# Editing a minibinder against a Helicobacter Sua5 family protein

A methionine, flexible and oily, begins the chain of our target, a Sua5/YciO/YrdC/YwlC family protein from Helicobacter. Its partner here is a 92-residue minibinder. No binding was measured: every structure and effect below comes from a prediction model.

Target: MPLSLDSLNNEVILAQTDTTIGLLSKDSRIINQKKGANLNKPLLKEIAKLDSIPHRTPTSMRNMIRRAKKTSFILPNGSSFRMIKNNLHNDFLQGFKWLYSSSANPTNGDFSMEFAESVSDIIALDKRGIFATKSSMILKIGHNRIKKIR

Starting binder: ESETYTKTVKLEVGNRTITFIIRYDDGYFEESLTVDEEDGKITYTLIFRYTKYDDDGRLYLVTQIVTVIYNEKTGKIRIDMDSDPVLVEDLQ

This is the structural model for those sequences.
Amino acid sequence: MPLSLDSLNNEVILAQTDTTIGLLSKDSRIINQKKGANLNKPLLKEIAKLDSIPHRTPTSMRNMIRRAKKTSFILPNGSSFRMIKNNLHNDFLQGFKWLYSSSANPTNGDFSMEFAESVSDIIALDKRGIFATKSSMILKIGHNRIKKIR
Amino acid sequence: ESETYTKTVKLEVGNRTITFIIRYDDGYFEESLTVDEEDGKITYTLIFRYTKYDDDGRLYLVTQIVTVIYNEKTGKIRIDMDSDPVLVEDLQ
């Protein structure tokens, strides 16, 4: 079920993603600040649908991006994003179109629900509960090139 | 023959508006809202009941319960969403 909020630029949402419970926001700096990371640390953008990608993408690769499962892409300018395929998380994301995403643990620390809740303004959970799955595959893509990073 | 509908439900929570968008099939949709306040928390319970086809064309009756808890002391919002789809052919 998609959510839309009228004030998110500096607010943090705790939500279960397609991989693990995460901190989501339109503002990457507030996520980094709350995690004790460098404010300028680049964060993955979770994308609800192809047309919501806030970056230029190679036209030849749009179908690959649309079809990929649990795959993060790195563009030539260093920006990264992942198309969210999980139905529940995708529905949630539709109202935002995209959000920055990071794991819900302190930098160099372990996950705890106490920490995750303490740094979040909004907690949005669903019946999946809290889980972790395998990390996404990472592909660096460019004009006519694909490179698997992991 | 089946048609997809969209219902928009808005909930005012503190100084925020939370918008729920439900896509459903065949024109059946029901909603209810219950509000309770206790111990500095306001709890909004939304229940949505609607029909939805899966990718194989099977029809489900979905009951979705959304609980929104606003903590008046901290300003924090908790949203718990639970969904229980049941095949219509299995209902008796």
């Amino acid at each position: 079920m998609p959510l839309s909020l009228d004030s998110l630029n500096n607010e943090v949402i705790l939500a279960q993603t397609d991989t693990t419970i995460g901190l989501l926001s339109k503002d990457s700096r507030i996520i980094n600040q709350k995690k004790g990371a460098n404010l300028n640390k680049p964060l993955l953008k979770e994308i609800a649908k192809l047309d919501s990608i806030p970056h230029r993408t190679p036209t030849s690769m749009r179908n690959m991006i649309r079809r990929a499962k649990k795959t993060s892409f790195i563009l030539p300018n260093g920006s990264s994003f992942r198309m969210i395929k999980n139905n529940l998380h995708n529905d949630f994301l539709q109202g935002f179109k995209w959000l920055y995403s990071s794991s819900a643990n302190p930098t160099n620390g372990d996950f705890s629900m106490e920490f995750a809740e303490s740094v979040s303004d909004i907690i949005a959970l669903d019946k999946r509960g809290i889980f972790a799955t395998k990390s996404s595959m990472i592909l660096k893509i460019g004009h006519n090139r694909i490179k698997k990073i992991r | 023959e089946s048609e997809t509908y969209t219902k928009t439900v808005k909930l005012e929570v503190g100084n925020r508006t939370i918008t729920f968008i439900i896509r459903y099939d065949d024109g059946y949709f029901e909603e209810s809202l219950t509000v309770d306040e206790e111990d500095g928390k306001i709890t909004y319970t939304l229940i949505f009941r609607y029909t939805k086809y899966d990718d194989d064309g099977r029809l489900y009756l979905v009951t979705q319960i959304v609980t929104v808890i606003y903590n008046e002391k901290t300003g924090k919002i908790r949203i718990d969403m639970d969904s229980d789809p049941v095949l219509v052919e299995d209902l008796q």

Binder strand 2 pairs with the target's first few residues, and strand 6 with the stretch around target I123. Each design edits the parent sequence, meaning the best so far. Residues are the binder's unless assigned to the target.

## E to S at position 31, M to E at position 81

Problem: What would you expect if these edits were applied to the binder?

Solution: Expect roughly unchanged predicted binding, so the parent sequence stays. Position 31 makes no steady contact either way. On strand 6, M81 forms backbone hydrogen bonds with target L125 and K127; E81 keeps the first and rests against target M1. Backbone pairing can survive a very different side chain.

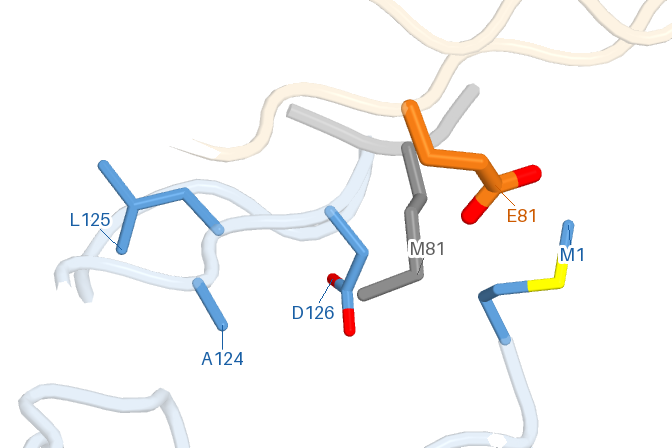
M to E at position 81 near target M1 and L125, with the old side chain gray, the new one orange and target residues blue. Here and below, any dashes link polar atoms that lie close in one sampled model; only those that persist from model to model count as bonds in the text.

## I to L at position 21, D to A at position 80

Problem: My colleague thinks this design binds more poorly than the parent sequence. Is that true?

Solution: No, predicted binding is comparable, and neither edit is kept. L21 loses the packing of I21 against target P2 but retains the backbone bond. Position 80 only grazes target L125, with or without its charge.

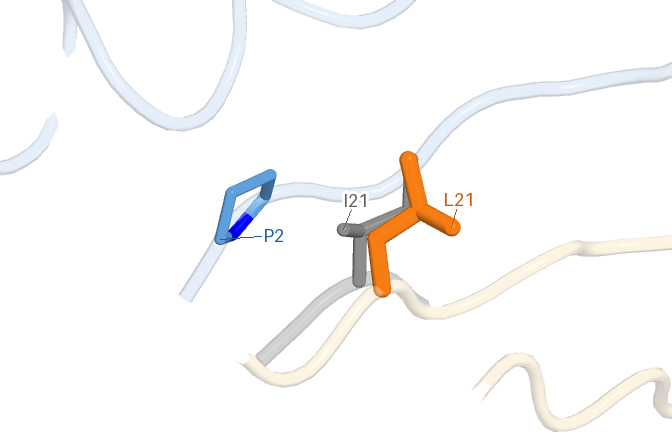
I to L at position 21 beside target P2.

## T to L at position 17, Q to M at position 64, K to R at position 76, I to Q at position 79

Problem: Is this design a poorer binder than the parent sequence?

Solution: Yes, it is predicted to be far poorer, and the model cannot place it reliably. In the parent sequence, K76 bonds to the backbone of target E117, S118 and S120, while I79 packs against target L3 and A124. A polar glutamine may suit that oily patch badly, but four edits share the blame.

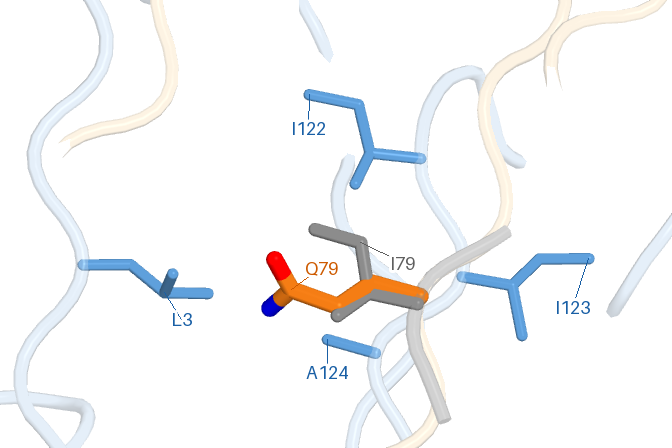
I to Q at position 79, laid onto the parent sequence's pose, near target L3 and A124.

## Q to E at position 64, S to P at position 83

Problem: What should happen with these two edits?

Solution: Expect stronger predicted binding; this becomes the parent sequence. On strand 5, E64 lies against target M1 as Q64 did. Proline, lacking a backbone NH, gives up the bond from S83 to target K127. M81 gains packing on target L3, but several other contacts fade, so the contacts do not explain the gain.

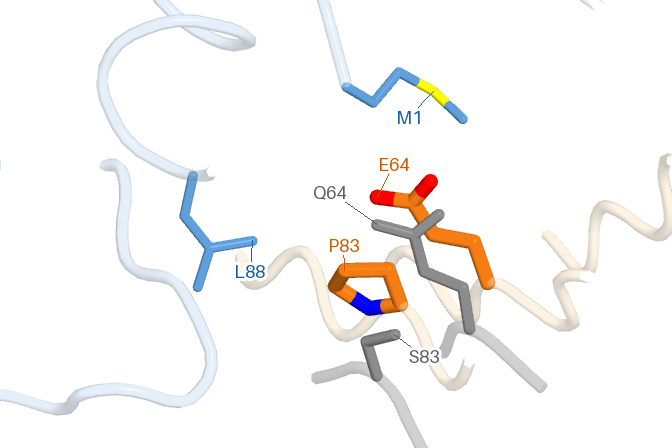
S to P at position 83 and Q to E at position 64, with target M1 and L88.

## R to K at position 16, E to L at position 64

Problem: Is my colleague correct to suspect a poorer binder here?

Solution: Yes, predicted binding weakens, and the edits are dropped. On strand 2, K16 preserves the salt bridge of R16 to target E11, and L64 still touches target M1. The losses lie elsewhere: T17 no longer bonds to target D6, and F48 leaves target M1.

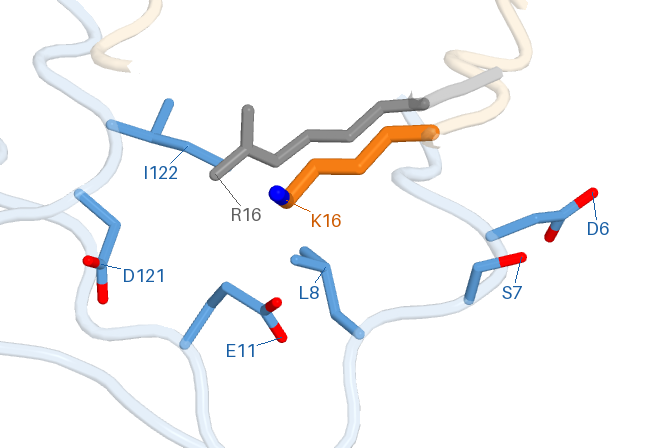
R to K at position 16 near target E11 and I122.

## T to L at position 19, M to F at position 81

Problem: Does this pair make a poorer binder?

Solution: No, an equivalent one by prediction, so the parent sequence stands. Both positions keep their backbone bonds. L19 adds packing on target S4, and F81 trades target L3 for M1. The bond from T17 to target D6 disappears here too, so losing it need not be costly.

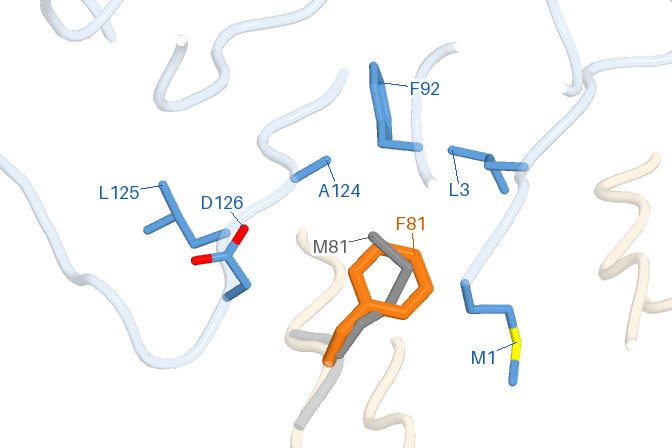
M to F at position 81 near target M1, L3 and L125.

## R to K at position 16, T to V at position 19, E to L at position 64, I to V at position 79

Problem: What would you expect from these four together?

Solution: Expect much weaker predicted binding; none is kept. K16 now touches target E11 without a salt bridge. V19 and V79 retain their backbone bonds, but valine, one carbon shorter than isoleucine, loses the packing of I79 on target I122. That may add to the loss already seen with K16 and L64.

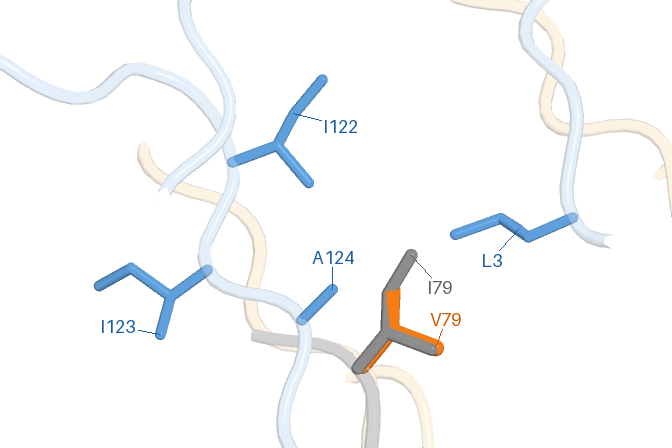
I to V at position 79 near target L3 and I122.

## I to T at position 22, D to N at position 80

Problem: My colleague expects this design to bind less well. Do you agree?

Solution: No, modelled binding is comparable, and the parent sequence remains. The smaller, more polar T22 still packs on target M1, while N80 merely brushes target L125, as D80 did. R78 gains a salt bridge to target E117 without a clear overall benefit.

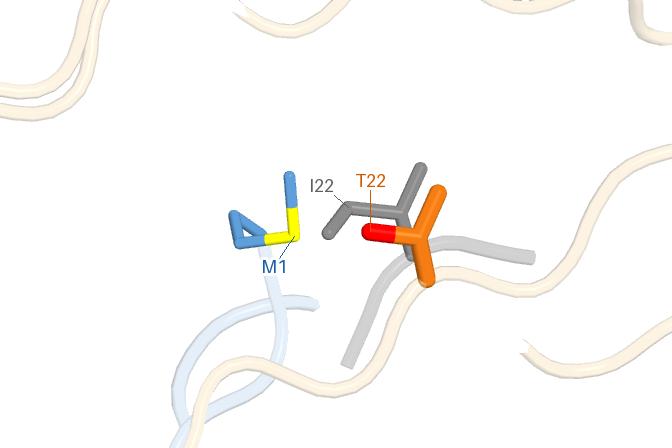
I to T at position 22 beside target M1.

## R to T at position 16, I to H at position 21, R to L at position 78, I to Q at position 79

Problem: Is this a poorer binder than the parent sequence?

Solution: Yes, far poorer by prediction, with no trustworthy placement on the target. Threonine cannot replace the salt bridge from R16 to target E11, and glutamine again puts a polar group where I79 packed. Either could matter, as could the other two edits.

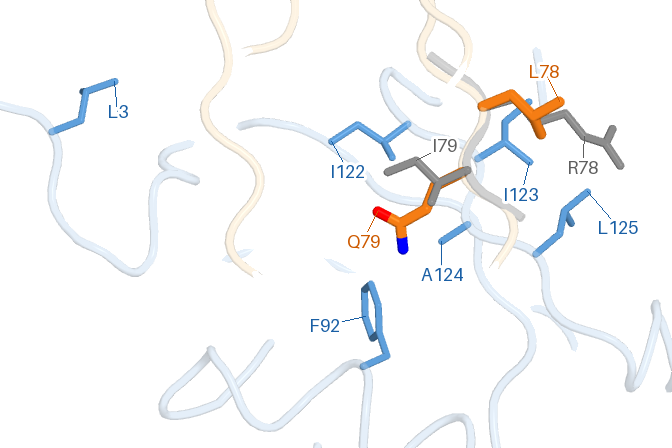
I to Q at position 79 and R to L at position 78, near target I122, I123 and L125.

## R to K at position 78, P to A at position 83

Problem: What do you anticipate from these edits to strand 6?

Solution: Expect about the same predicted binding, so neither is adopted. K78 stays positive and packs on target I123, which R78 only skimmed. A83, like P83, hardly reaches target K127, suggesting that proline is not essential.

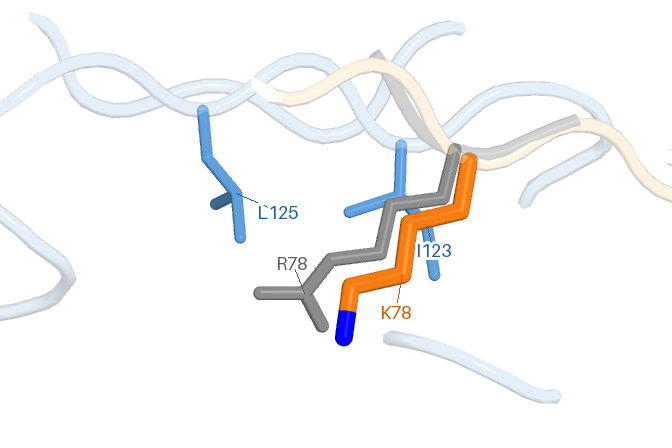
R to K at position 78 beside target I123 and L125.

## T to S at position 34, D to N at position 39, E to K at position 64, P to S at position 83

Problem: Would you share my colleague's view that binding suffers here?

Solution: Yes, predicted binding falls sharply, and no dependable complex emerges. T34 and D39 had no steady contacts, and S83 was present in the starting binder. That makes the charge reversal at position 64, beside target M1, a plausible but unproven cause.

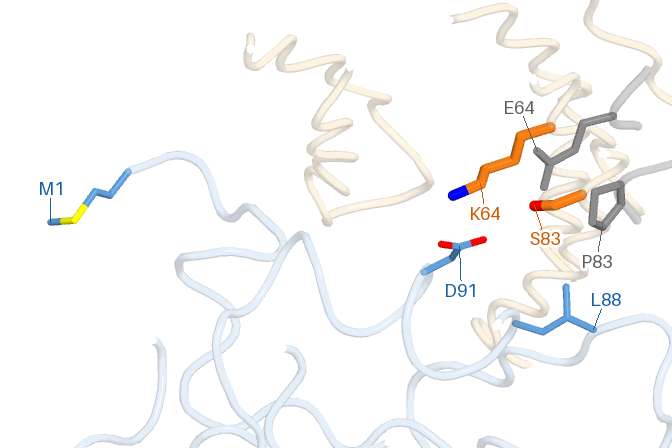
P to S at position 83 and E to K at position 64, with target M1, L88 and D91.

## F to W at position 20, E to Q at position 64, I to R at position 77, M to Q at position 81

Problem: Does this design bind more poorly?

Solution: Yes, much more poorly in the model. W20 still packs on target M1 and L3, Q64 still meets target M1, and R77 keeps its backbone bonds to target D121 and I123. Q81 loses packing on target L3, but so did the tolerated F81. The contacts leave this drop largely unexplained.

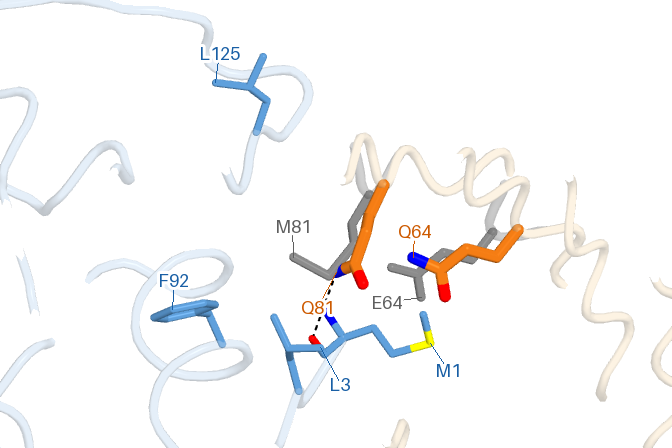
M to Q at position 81 and E to Q at position 64, near target M1, L3 and L125.

## T to N at position 8, R to K at position 16, S to D at position 32, D to E at position 36

Problem: What would you expect from this combination?

Solution: Expect much stronger predicted binding; all four edits enter the parent sequence. Only position 16 steadily touches the target. K16 keeps the salt bridge to target E11, bonds to the backbone of target S7 and packs on target I122. Salt bridges also appear from R23 to target D91 and from E64 to target R128. Lysine featured in two weaker designs, both with L64, so its value may depend on the surrounding sequence.

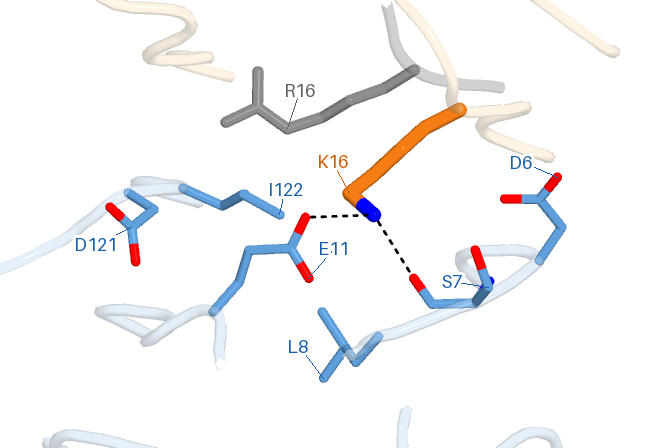
R to K at position 16 near target S7, E11 and I122.

## I to L at position 21, E to W at position 64, I to V at position 79, D to R at position 82

Problem: My colleague believes these edits weaken binding. What is your opinion?

Solution: The prediction agrees, and by a wide margin. W64 touches target M1 but cannot form the salt bridge to target R128. V79 loses packing on target L3 and A124, and L21 on target L3. R82 touches target K127 as D82 did, now bringing like charges together.

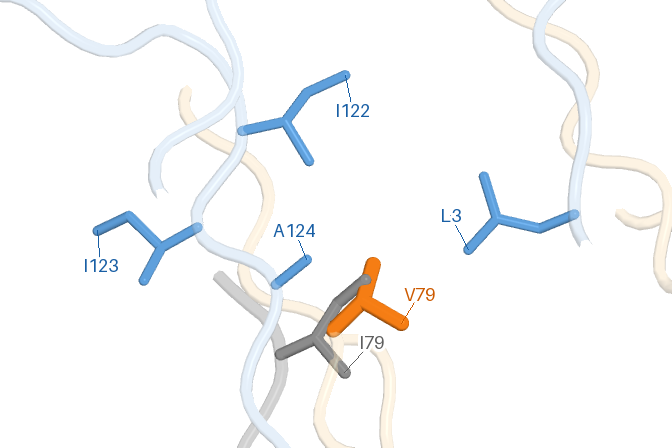
I to V at position 79 near target L3 and A124.

## K to R at position 16, E to K at position 64

Problem: Is this design poorer than the parent sequence?

Solution: Yes, it is predicted to bind far more weakly. R16 holds target E11 but loses target S7 and I122. K64 shifts to target M1, perhaps repelled by target R128, and the bridge from R23 to target D91 also goes.

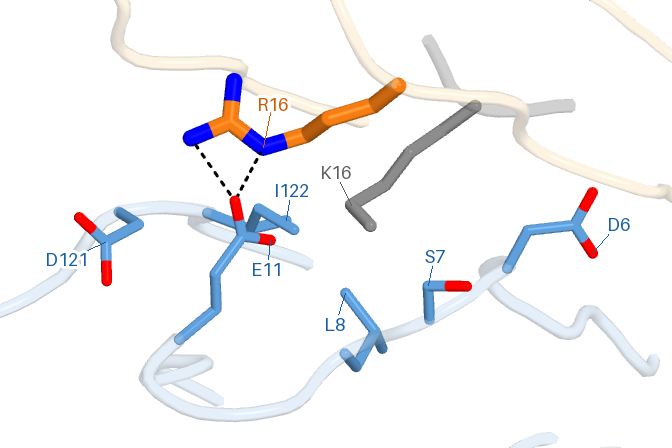
K to R at position 16 near target S7, E11 and I122.

## T to R at position 19, I to N at position 79

Problem: What should these two edits do?

Solution: Expect far weaker predicted binding, with no settled position on the target. T19 paired with target S4 through its backbone, and leucine was tolerated there, though arginine may not be. Asparagine is short and polar, probably a poor substitute for I79 against target L3 and A124.

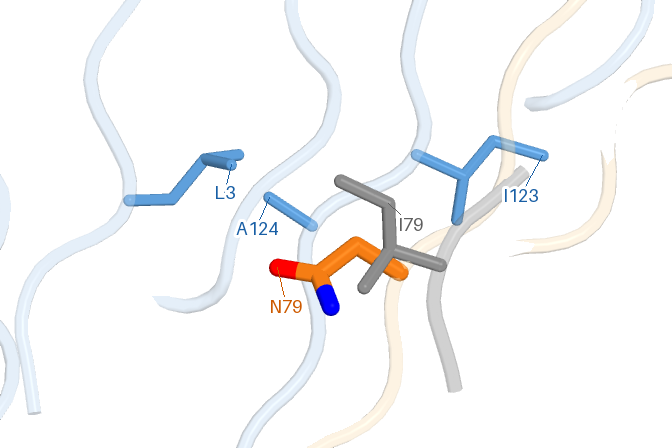
I to N at position 79 near target L3 and A124.

## K to R at position 16, D to S at position 32, Y to R at position 53, V to T at position 66

Problem: Is it true, as my colleague thinks, that this design binds more poorly?

Solution: Yes, predicted binding is weaker, so the parent sequence stays. R16 again keeps target E11 while losing target S7 and I122. Positions 32 and 53 make no steady contact, and T66 only brushes target M1. The bridges from R23 and E64 vanish although neither residue is edited.

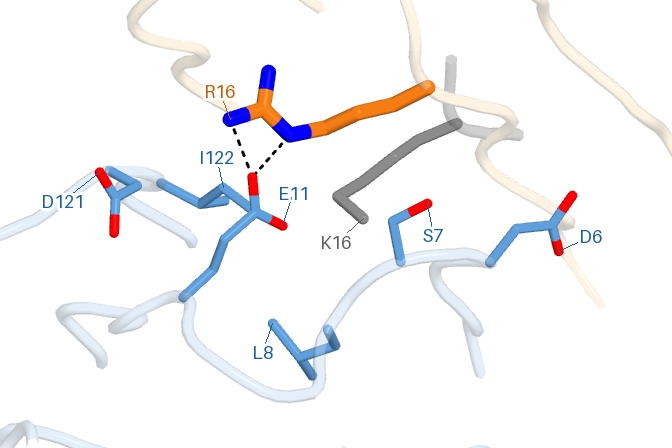
K to R at position 16, with target S7, E11 and I122.

## What this target wants from a binder

The best design, predicted to bind far more strongly than the start, carries six edits: N8, K16, D32, E36, E64 and P83.

Final binder: ESETYTKNVKLEVGNKTITFIIRYDDGYFEEDLTVEEEDGKITYTLIFRYTKYDDDGRLYLVTEIVTVIYNEKTGKIRIDMDPDPVLVEDLQ

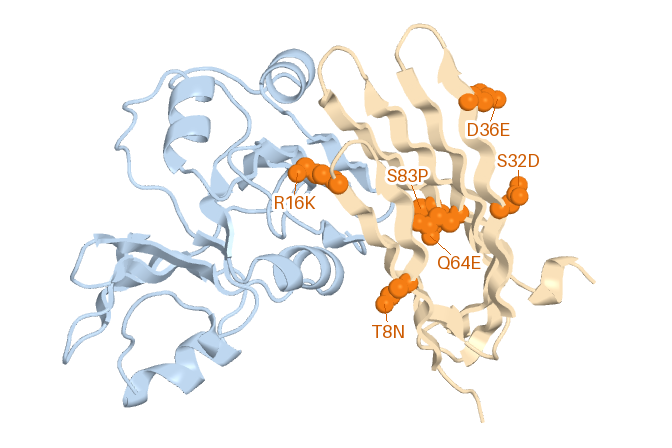
The whole final complex, target pale blue and binder pale orange, with side chains that differ from the start as orange spheres.

The predictions favor two paired strands. Positions 17, 19 and 21 bond to the backbone of target D6, S4 and P2, while positions 77, 79 and 81 follow target D121 to K127. Oily side chains support this pairing: I18 meets target L5, and F20, I21 and I79 gather on target L3. Keep isoleucine at position 79, since every design with a smaller or polar replacement fares far worse, though always alongside other edits.

Around this core, the predictions favor complementary charges: K16 for target E11, R23 for target D91, E64 for target R128 and a basic residue at position 78 near target E117, with K76 bonding to nearby target backbone. Avoid removing or reversing the charge at position 64, and prefer lysine to arginine at position 16 in the final sequence, remembering that neither edit was tested alone. Positions 22, 80 and 81 appear more forgiving.